# Reading the interface between a minibinder and a rhodanese domain

The target is a rhodanese domain-containing protein from Gammaproteobacteria: MSLRTLPEIVAETKAGLHCLTPEAAREMLADEPNALVIDVREPGEVGEKRATGTINLPRGILEMKIPEYTTDPDTPIFLHCATGGRAALAAEALERMGFTRVSVIDCSCDEVMQALGAA

The starting design is a helical binder of 77 residues: DESIEEIIRKIIELIIELAEYVKGNPRAERALRRYVWTFRWLLRKGDEDDDFIRRELEKVLKNLEDLARLLERRQQQ

In silico complex, binder last:
């Protein structure tokens, strides 16, 4: 018996989620003024640069903090991280909480910044 | 290169096939519904750059294929 690899787990998780390119997410956000765009990286990774209009809620505290931003299960939520893996795991967790409109921006954080702008 | 029409046809065929495979799996049903919505949203964007529409449709197709492979493994087990 051997451990499953992280890429295997992430790919399986993403297969059951709504995943978007950063460009599609940008276009959809133009129509969703109440959407939350959440960067689940650790603060040390974010530093002085993150995508425009994002909230940094690290993966490890996301479920605890998200009620401070919304309690409406129909809130559109877009998640990203450095490469998409943590965002997929975060999306899975938020779906367990009852959020119905969770999407993963399935790309690198640099690609998110290119599409959404850097702040 | 596949035409945008050919990519659309493949997506439609796959959505029809997946509709049976997702029954009884609420997470897969939700994912399929979200991709159907994304697909329809892209079709309404018909005045966008053809390269953008093609790339996005190709991503939808790949994501639906990934969903199909996930569900097929469960059936073959």
């Amino acid at each position: 018996m051997s451990l499953r690899t992280l890429p295997e787990i992430v790919a399986e998780t993403k297969a059951g989620l709504h995943c978007l390119t950063p460009e599609a997410a940008r276009e959809m956000l133009a129509d969703e003024p109440n959407a939350l765009v959440i960067d689940v990286r650790e603060p040390g990774e974010v530093g002085e640069k993150r995508a425009t209009g994002t909230i940094n809620l690290p993966r490890g505290i996301l479920e605890m903090k998200i009620p401070e931003y919304t309690t409406d299960p129909d809130t559109p939520i877009f998640l990203h991280c450095a490469t998409g893996g943590r965002a997929a795991l975060a999306a899975e967790a938020l779906e367990r909480m009852g959020f119905t409109r969770v999407s993963v921006i399935d790309c690198s954080c640099d690609e998110v910044m290119q599409a959404l702008g850097a702040a | 290169d596949e035409s945008i029409e050919e990519i659309i046809r493949k997506i439609i065929e796959l959505i029809i096939e997946l509709a049976e495979y997702v029954k009884g799996n609420p997470r897969a049903e939700r994912a399929l519904r979200r991709y159907v919505w994304t697909f329809r949203w892209l079709l309404r964007k018909g005045d966008e750059d053809d390269d953008f529409i093609r790339r996005e449709l190709e991503k939808v197709l790949k994501n639906l294929e990934d969903l199909a492979r996930l569900l097929e493994r469960r059936q073959q087990q």

The site centres on a target loop running from L17 to T21. Around it lie helical residues, including the acidic E12, E23, E27, E92 and E95, and a short strand at V102 and S103. The binder meets this surface with helices 2 and 3.

All structures and outcomes here come from computation, not from an assay. Each step edits the working design, the best binder so far, and is compared with it.

## The arginines of helix 2

Step 1. What would you expect R27D with L67V to do to binding?

Prediction: probably weaken it greatly. Binder R27 forms salt bridges with target E92 and E95, while L67, on helix 3, only grazes target A15. The edited binder cannot be placed with confidence. An aspartate facing two glutamates is a plausible cause, though the edits are not separated.

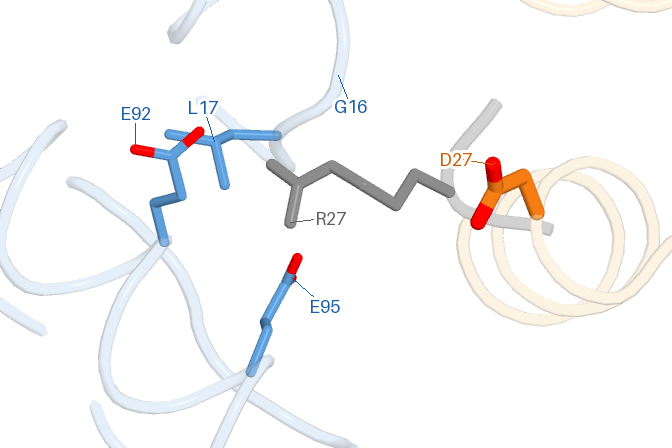
R27D near target E92 and E95, with the old side chain gray, the new one orange and target residues blue. In every panel, a dashed line is a polar contact in that particular model; the description keeps to bonds found in a majority of the models.

Step 2. What is the impact of R30K with L70I?

Prediction: binding strength falls sharply. Binder R30 pairs with target E95, and L70, on helix 3, rests against target E12 and A15. No reliable complex emerges. The edits preserve charge and hydrophobicity, so side-chain shape may matter at one or both positions.

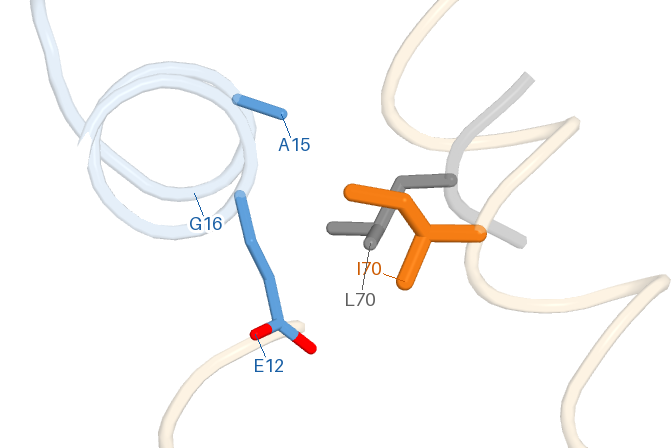
L70I beside target E12, A15 and G16.

Step 3. How would you characterise R34K with L70Q?

Prediction: very unfavourable. Binder R34 lies against target H18 and R101 and hydrogen bonds to H18, S103 and the V102 backbone. Lysine offers fewer hydrogen-bonding groups, and glutamine makes position 70 polar. Either could explain why the binder's placement becomes uncertain.

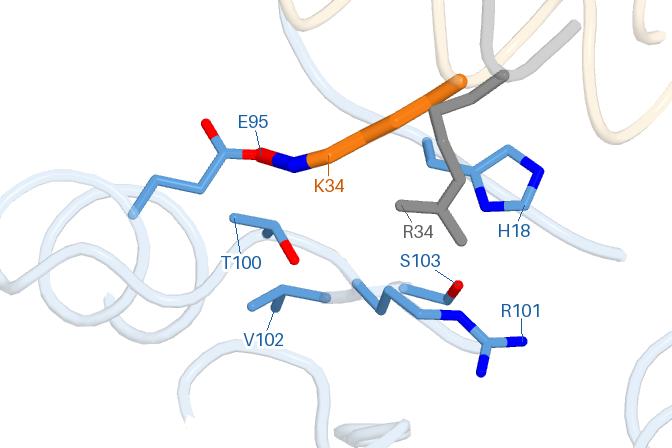
R34K among target H18, R101, V102 and S103.

Step 4. What might R34F with Y35F do to binding?

Prediction: probably weaken it a great deal. Binder Y35 touches target H18 and hydrogen bonds to the backbone of L17 and C19. Phenylalanine side chains can make neither these bonds nor those of R34, which may be why no dependable binding mode remains.

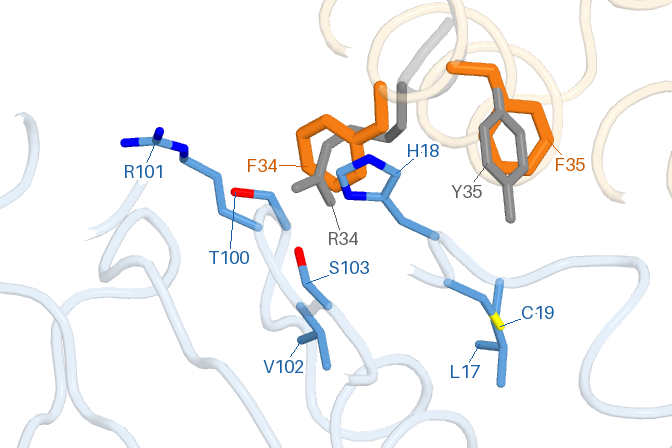
R34F and Y35F near target L17, H18, C19 and V102.

Step 5. How does R34Q alone affect binding strength?

Prediction: it rises sharply, and the edit enters the working design. Binder Q34 keeps the packing on target H18 and the bond to the V102 backbone, but gives up arginine's other contacts. Binder R30 gains contact with target T100. A neutral amide may fit better because it retains the backbone bond without putting a positive charge beside target R101.

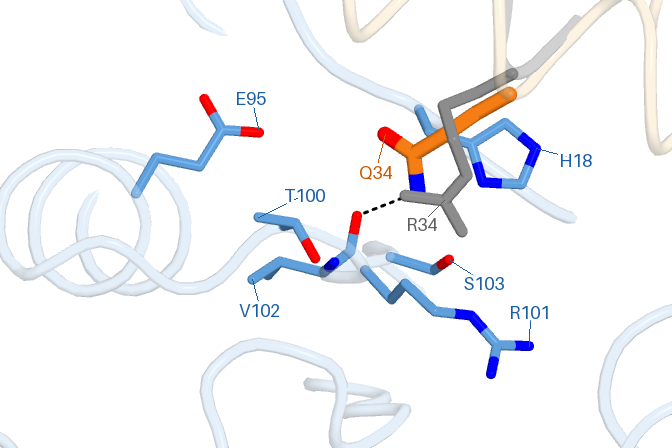
R34Q among target H18, R101, V102 and S103.

## The acidic helix and the central loop

Step 6. How would you describe the effect of F52L, on helix 3?

Prediction: binding suffers badly, so F52 stays. The binder's phenylalanine lies against target E23, whereas leucine makes no lasting contact. A broad ring probably reaches a surface that the smaller side chain cannot cover.

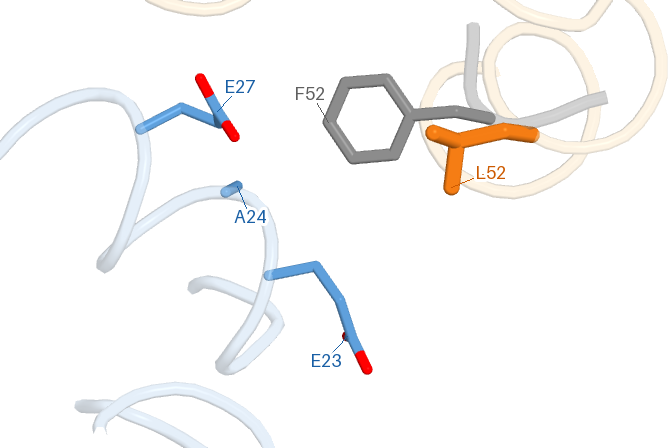
F52L facing target E23, A24 and E27.

Step 7. What would you expect from R30Q with Q34K?

Prediction: probably much weaker binding, with no well-defined complex. Glutamine at binder position 30 cannot form the salt bridge to target E95. Lysine replaces the amide that bonds to the target V102 backbone and restores a positive charge near R101. Either change could be responsible.

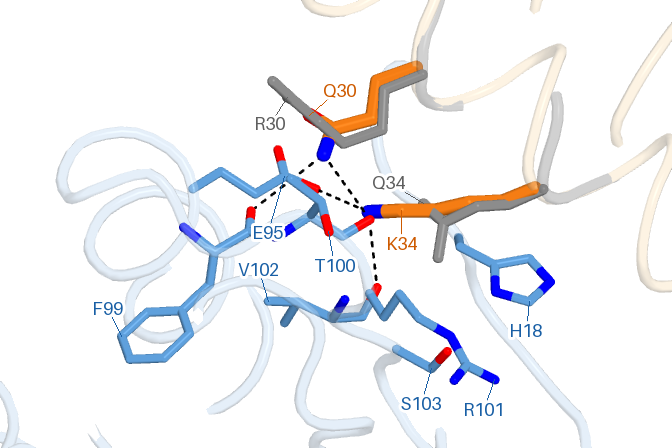
Q34K and R30Q near target H18, E95, T100 and V102.

Step 8. What impact do Q34T and K59L have together?

Prediction: binding strength drops steeply. Binder Q34 reaches target H18 and V102, and K59, on helix 3, leans on target T21. The new contacts cannot be modelled reliably. Threonine may be too short to reach the strand, but the leucine could also contribute.

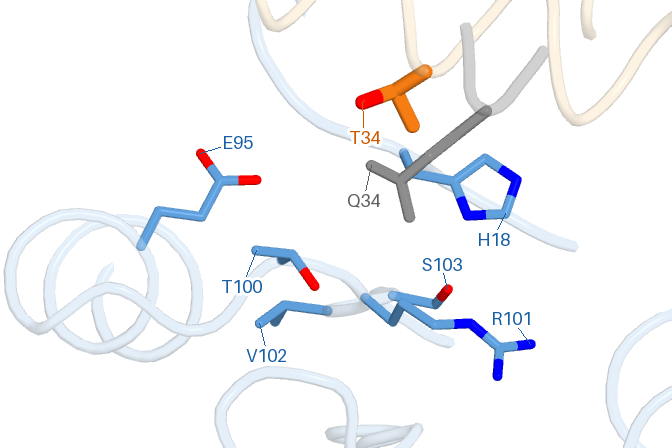
Q34T beside target H18, V102 and S103.

Step 9. How would you characterise K45L, on helix 2?

Prediction: neutral, and the working design keeps K45. The lysine forms a salt bridge with target E27, while leucine has no persistent contact. This bridge seems dispensable, perhaps because water competes well for charges at an interface's edge.

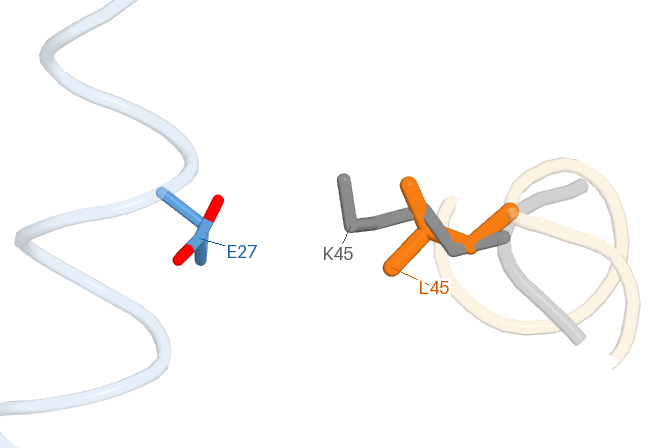
K45L opposite target E27.

Step 10. What might R27P with Y35F do to binding?

Prediction: probably weaken it severely, leaving the binder's position unresolved. Proline removes the charge that pairs with target E92 and E95, and may distort binder helix 2. Phenylalanine lacks the hydroxyl that bonds to the backbone of target L17 and C19. The two costs cannot be told apart.

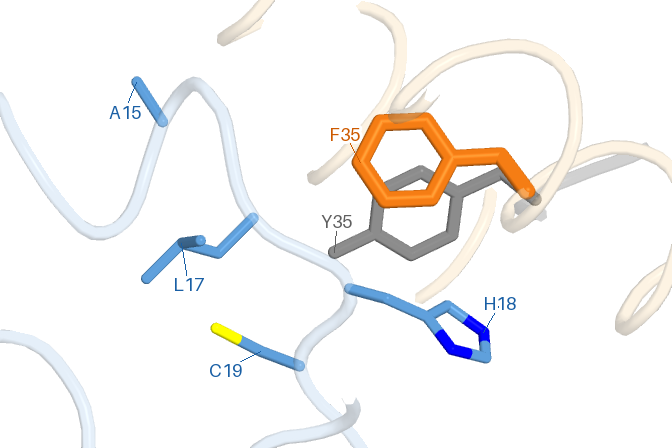
Y35F against target L17, H18 and C19.

## The flanks of the interface

Step 11. What is the impact of W41F, on helix 2, with R74M, on helix 3?

Prediction: binding strength increases, and both edits are carried forward. Binder W41 covers target A24, E27 and M28. F41 keeps the latter two contacts, and binder F52 now reaches E27 as well. The smaller ring may let the surfaces settle together. Position 74 has no regular target contact before or after, but neither edit is tested alone, so the credit remains open.

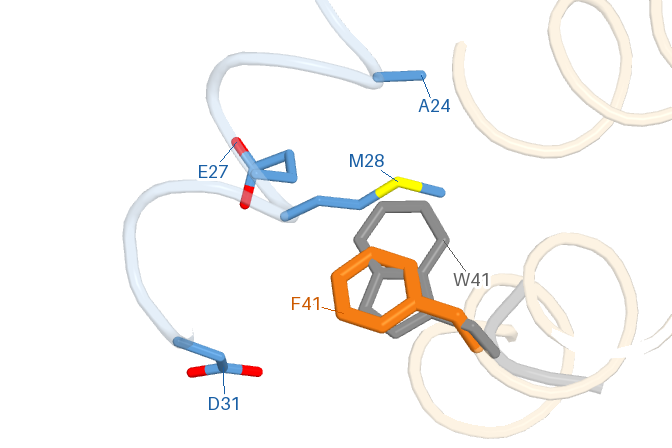
W41F beside target A24, E27 and M28.

Step 12. How would you describe the effect of D47E, in a loop, with D66N, on helix 3?

Prediction: binding is essentially unaltered, and neither edit is kept. Binder position 47 has no steady partner in either form, and N66 sits against target A15 just as D66 does. That contact apparently needs no negative charge.

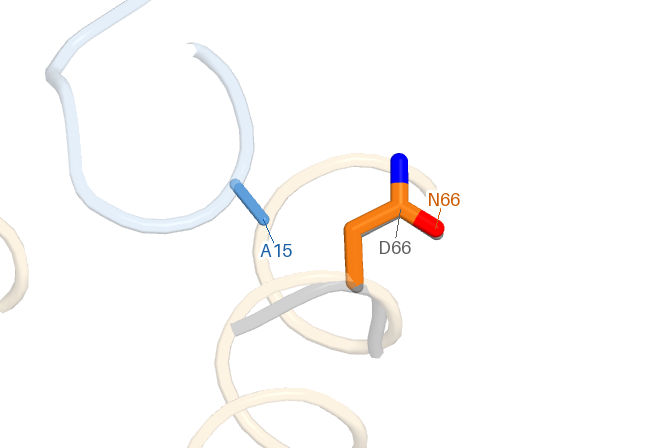
D66N next to target A15.

Step 13. What would you expect Y21L, on helix 1, with F52W to do?

Prediction: probably next to nothing, so the working design stands. Neither residue at binder position 21 engages the target consistently. W52 lies across target E23 and E27 as F52 does. Together with step 6, this suggests that the surface suits an aromatic ring of either size.

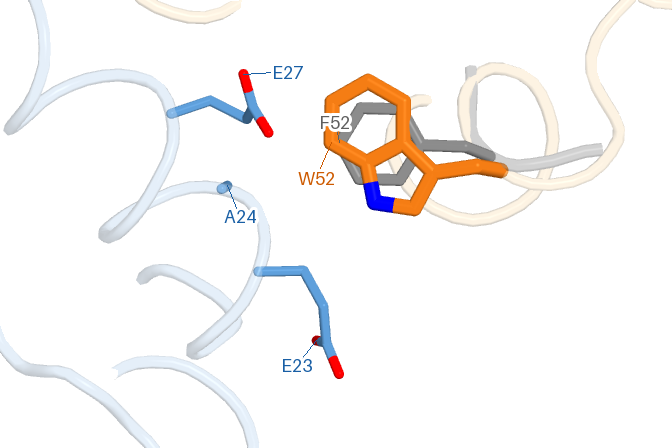
F52W facing target E23, A24 and E27.

Step 14. How do F52L and L70G affect binding strength?

Prediction: it decreases greatly. Binder L52 touches target E23 but loses E27, and G70 has no side chain to lay on target E12 and A15. Binder A31 also loses target L17, and a new salt bridge from binder K59 to target D106 does not compensate. F52L is already costly alone in step 6, so glycine's share is unclear.

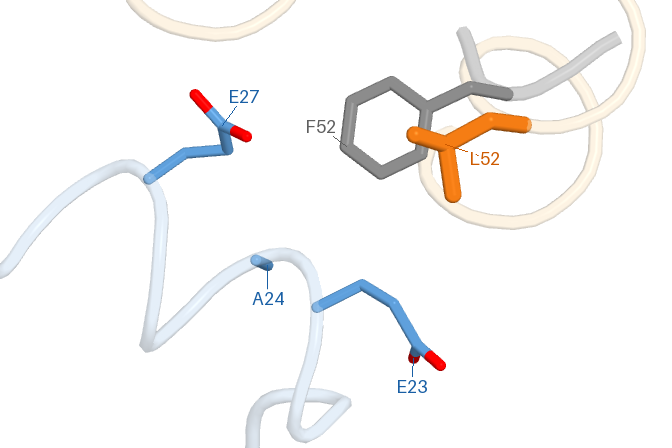
F52L near target E23, A24 and E27.

## Around target L17 and H18

Step 15. How would you characterise A31V, on helix 2?

Prediction: neutral, and A31 stays. Alanine touches target L17, and valine adds G16. Binder R73 gains a salt bridge to target E12, while binder R27 loses its bridge to target E92 and binder F52 loses target E27. These gains and losses may roughly cancel.

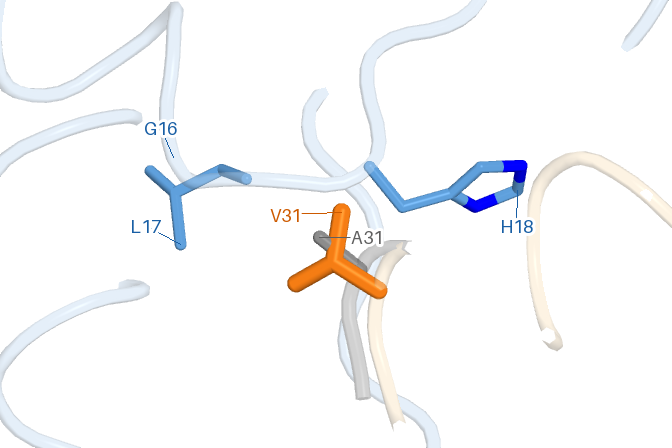
A31V beside target G16, L17 and H18.

Step 16. What might T38M, on helix 2, do to binding?

Prediction: probably weaken it, so T38 is retained. The threonine hydrogen bonds to target H18 and touches M28. Methionine instead lies against H18 and L20 without that bond. Binder Q34 also loses its backbone hydrogen bond to H18, though it gains a bond to target S103. The histidine seems to prefer a small polar partner here.

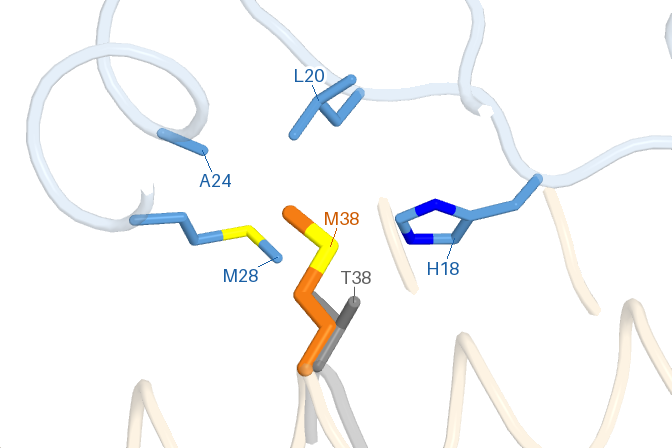
T38M among target H18, L20, A24 and M28.

Step 17. What is the impact of A31G with Y35F?

Prediction: binding strength falls sharply, and neither edit is kept. Binder G31 loses target L17 and only brushes G16. F35 packs against target L17 and H18 but cannot bond to the loop backbone, and binder Q34 loses its bond to target V102. New contacts from binder R27, W37 and K59 do not make up the difference. The missing hydroxyl is a likely factor, though glycine may also loosen the helix.

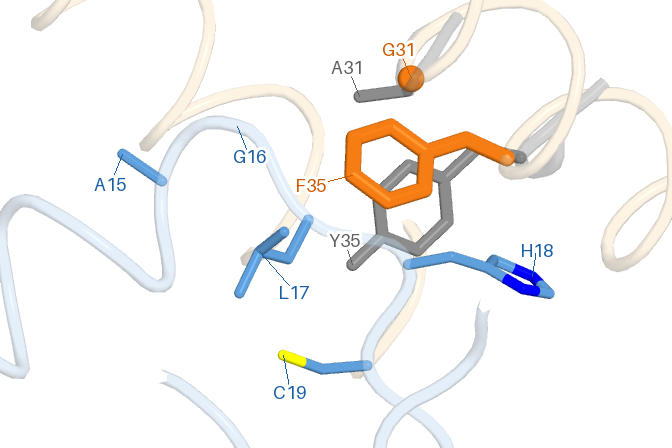
Y35F and A31G near target G16, L17, H18 and C19.

## What this target wants

The best design overall comes from step 11. It carries R34Q, W41F and R74M, and is predicted to bind far better than the start, with a confidently modelled interface.

Its sequence is: DESIEEIIRKIIELIIELAEYVKGNPRAERALRQYVWTFRFLLRKGDEDDDFIRRELEKVLKNLEDLARLLERMQQQ

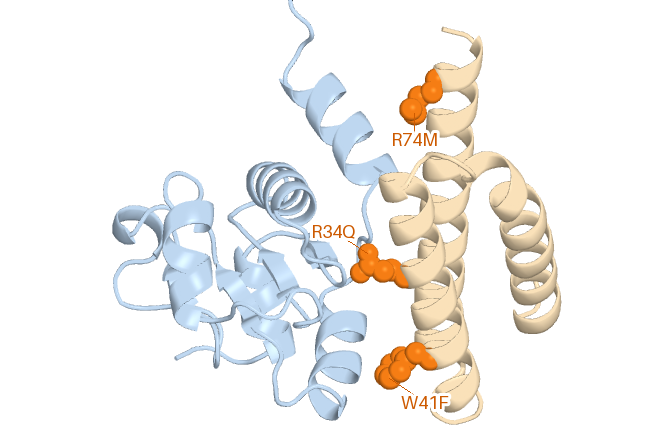
The whole final complex, with the target pale blue, the binder pale orange and side chains that differ from the start as orange spheres.

At the centre, the predictions favor precisely placed, uncharged hydrogen-bonding groups. Binder Q34 meets target H18 and the V102 backbone, T38 bonds to H18, and Y35 bonds to the backbone of L17 and C19. Single edits support Q34 and T38. Every design with Y35F fares badly, but always alongside another edit.

On the target's acidic helix, the predictions favor aromatic rings: phenylalanine or tryptophan at binder position 52, against E23 and E27, and phenylalanine at 41, against E27 and M28. On the evidence of paired edits only, they also favor keeping binder R27 and R30 opposite target E92 and E95, and L70 against target E12 and A15. Binder positions 21, 45, 47 and 66 appear more tolerant, and 31 accepts alanine or valine.

The edits to avoid on these predictions are leucine at binder position 52 and methionine at 38. Lysine, threonine or phenylalanine at 34, loss of the Y35 hydroxyl, and glycine at 31 or 70 also call for caution, although none is tested alone.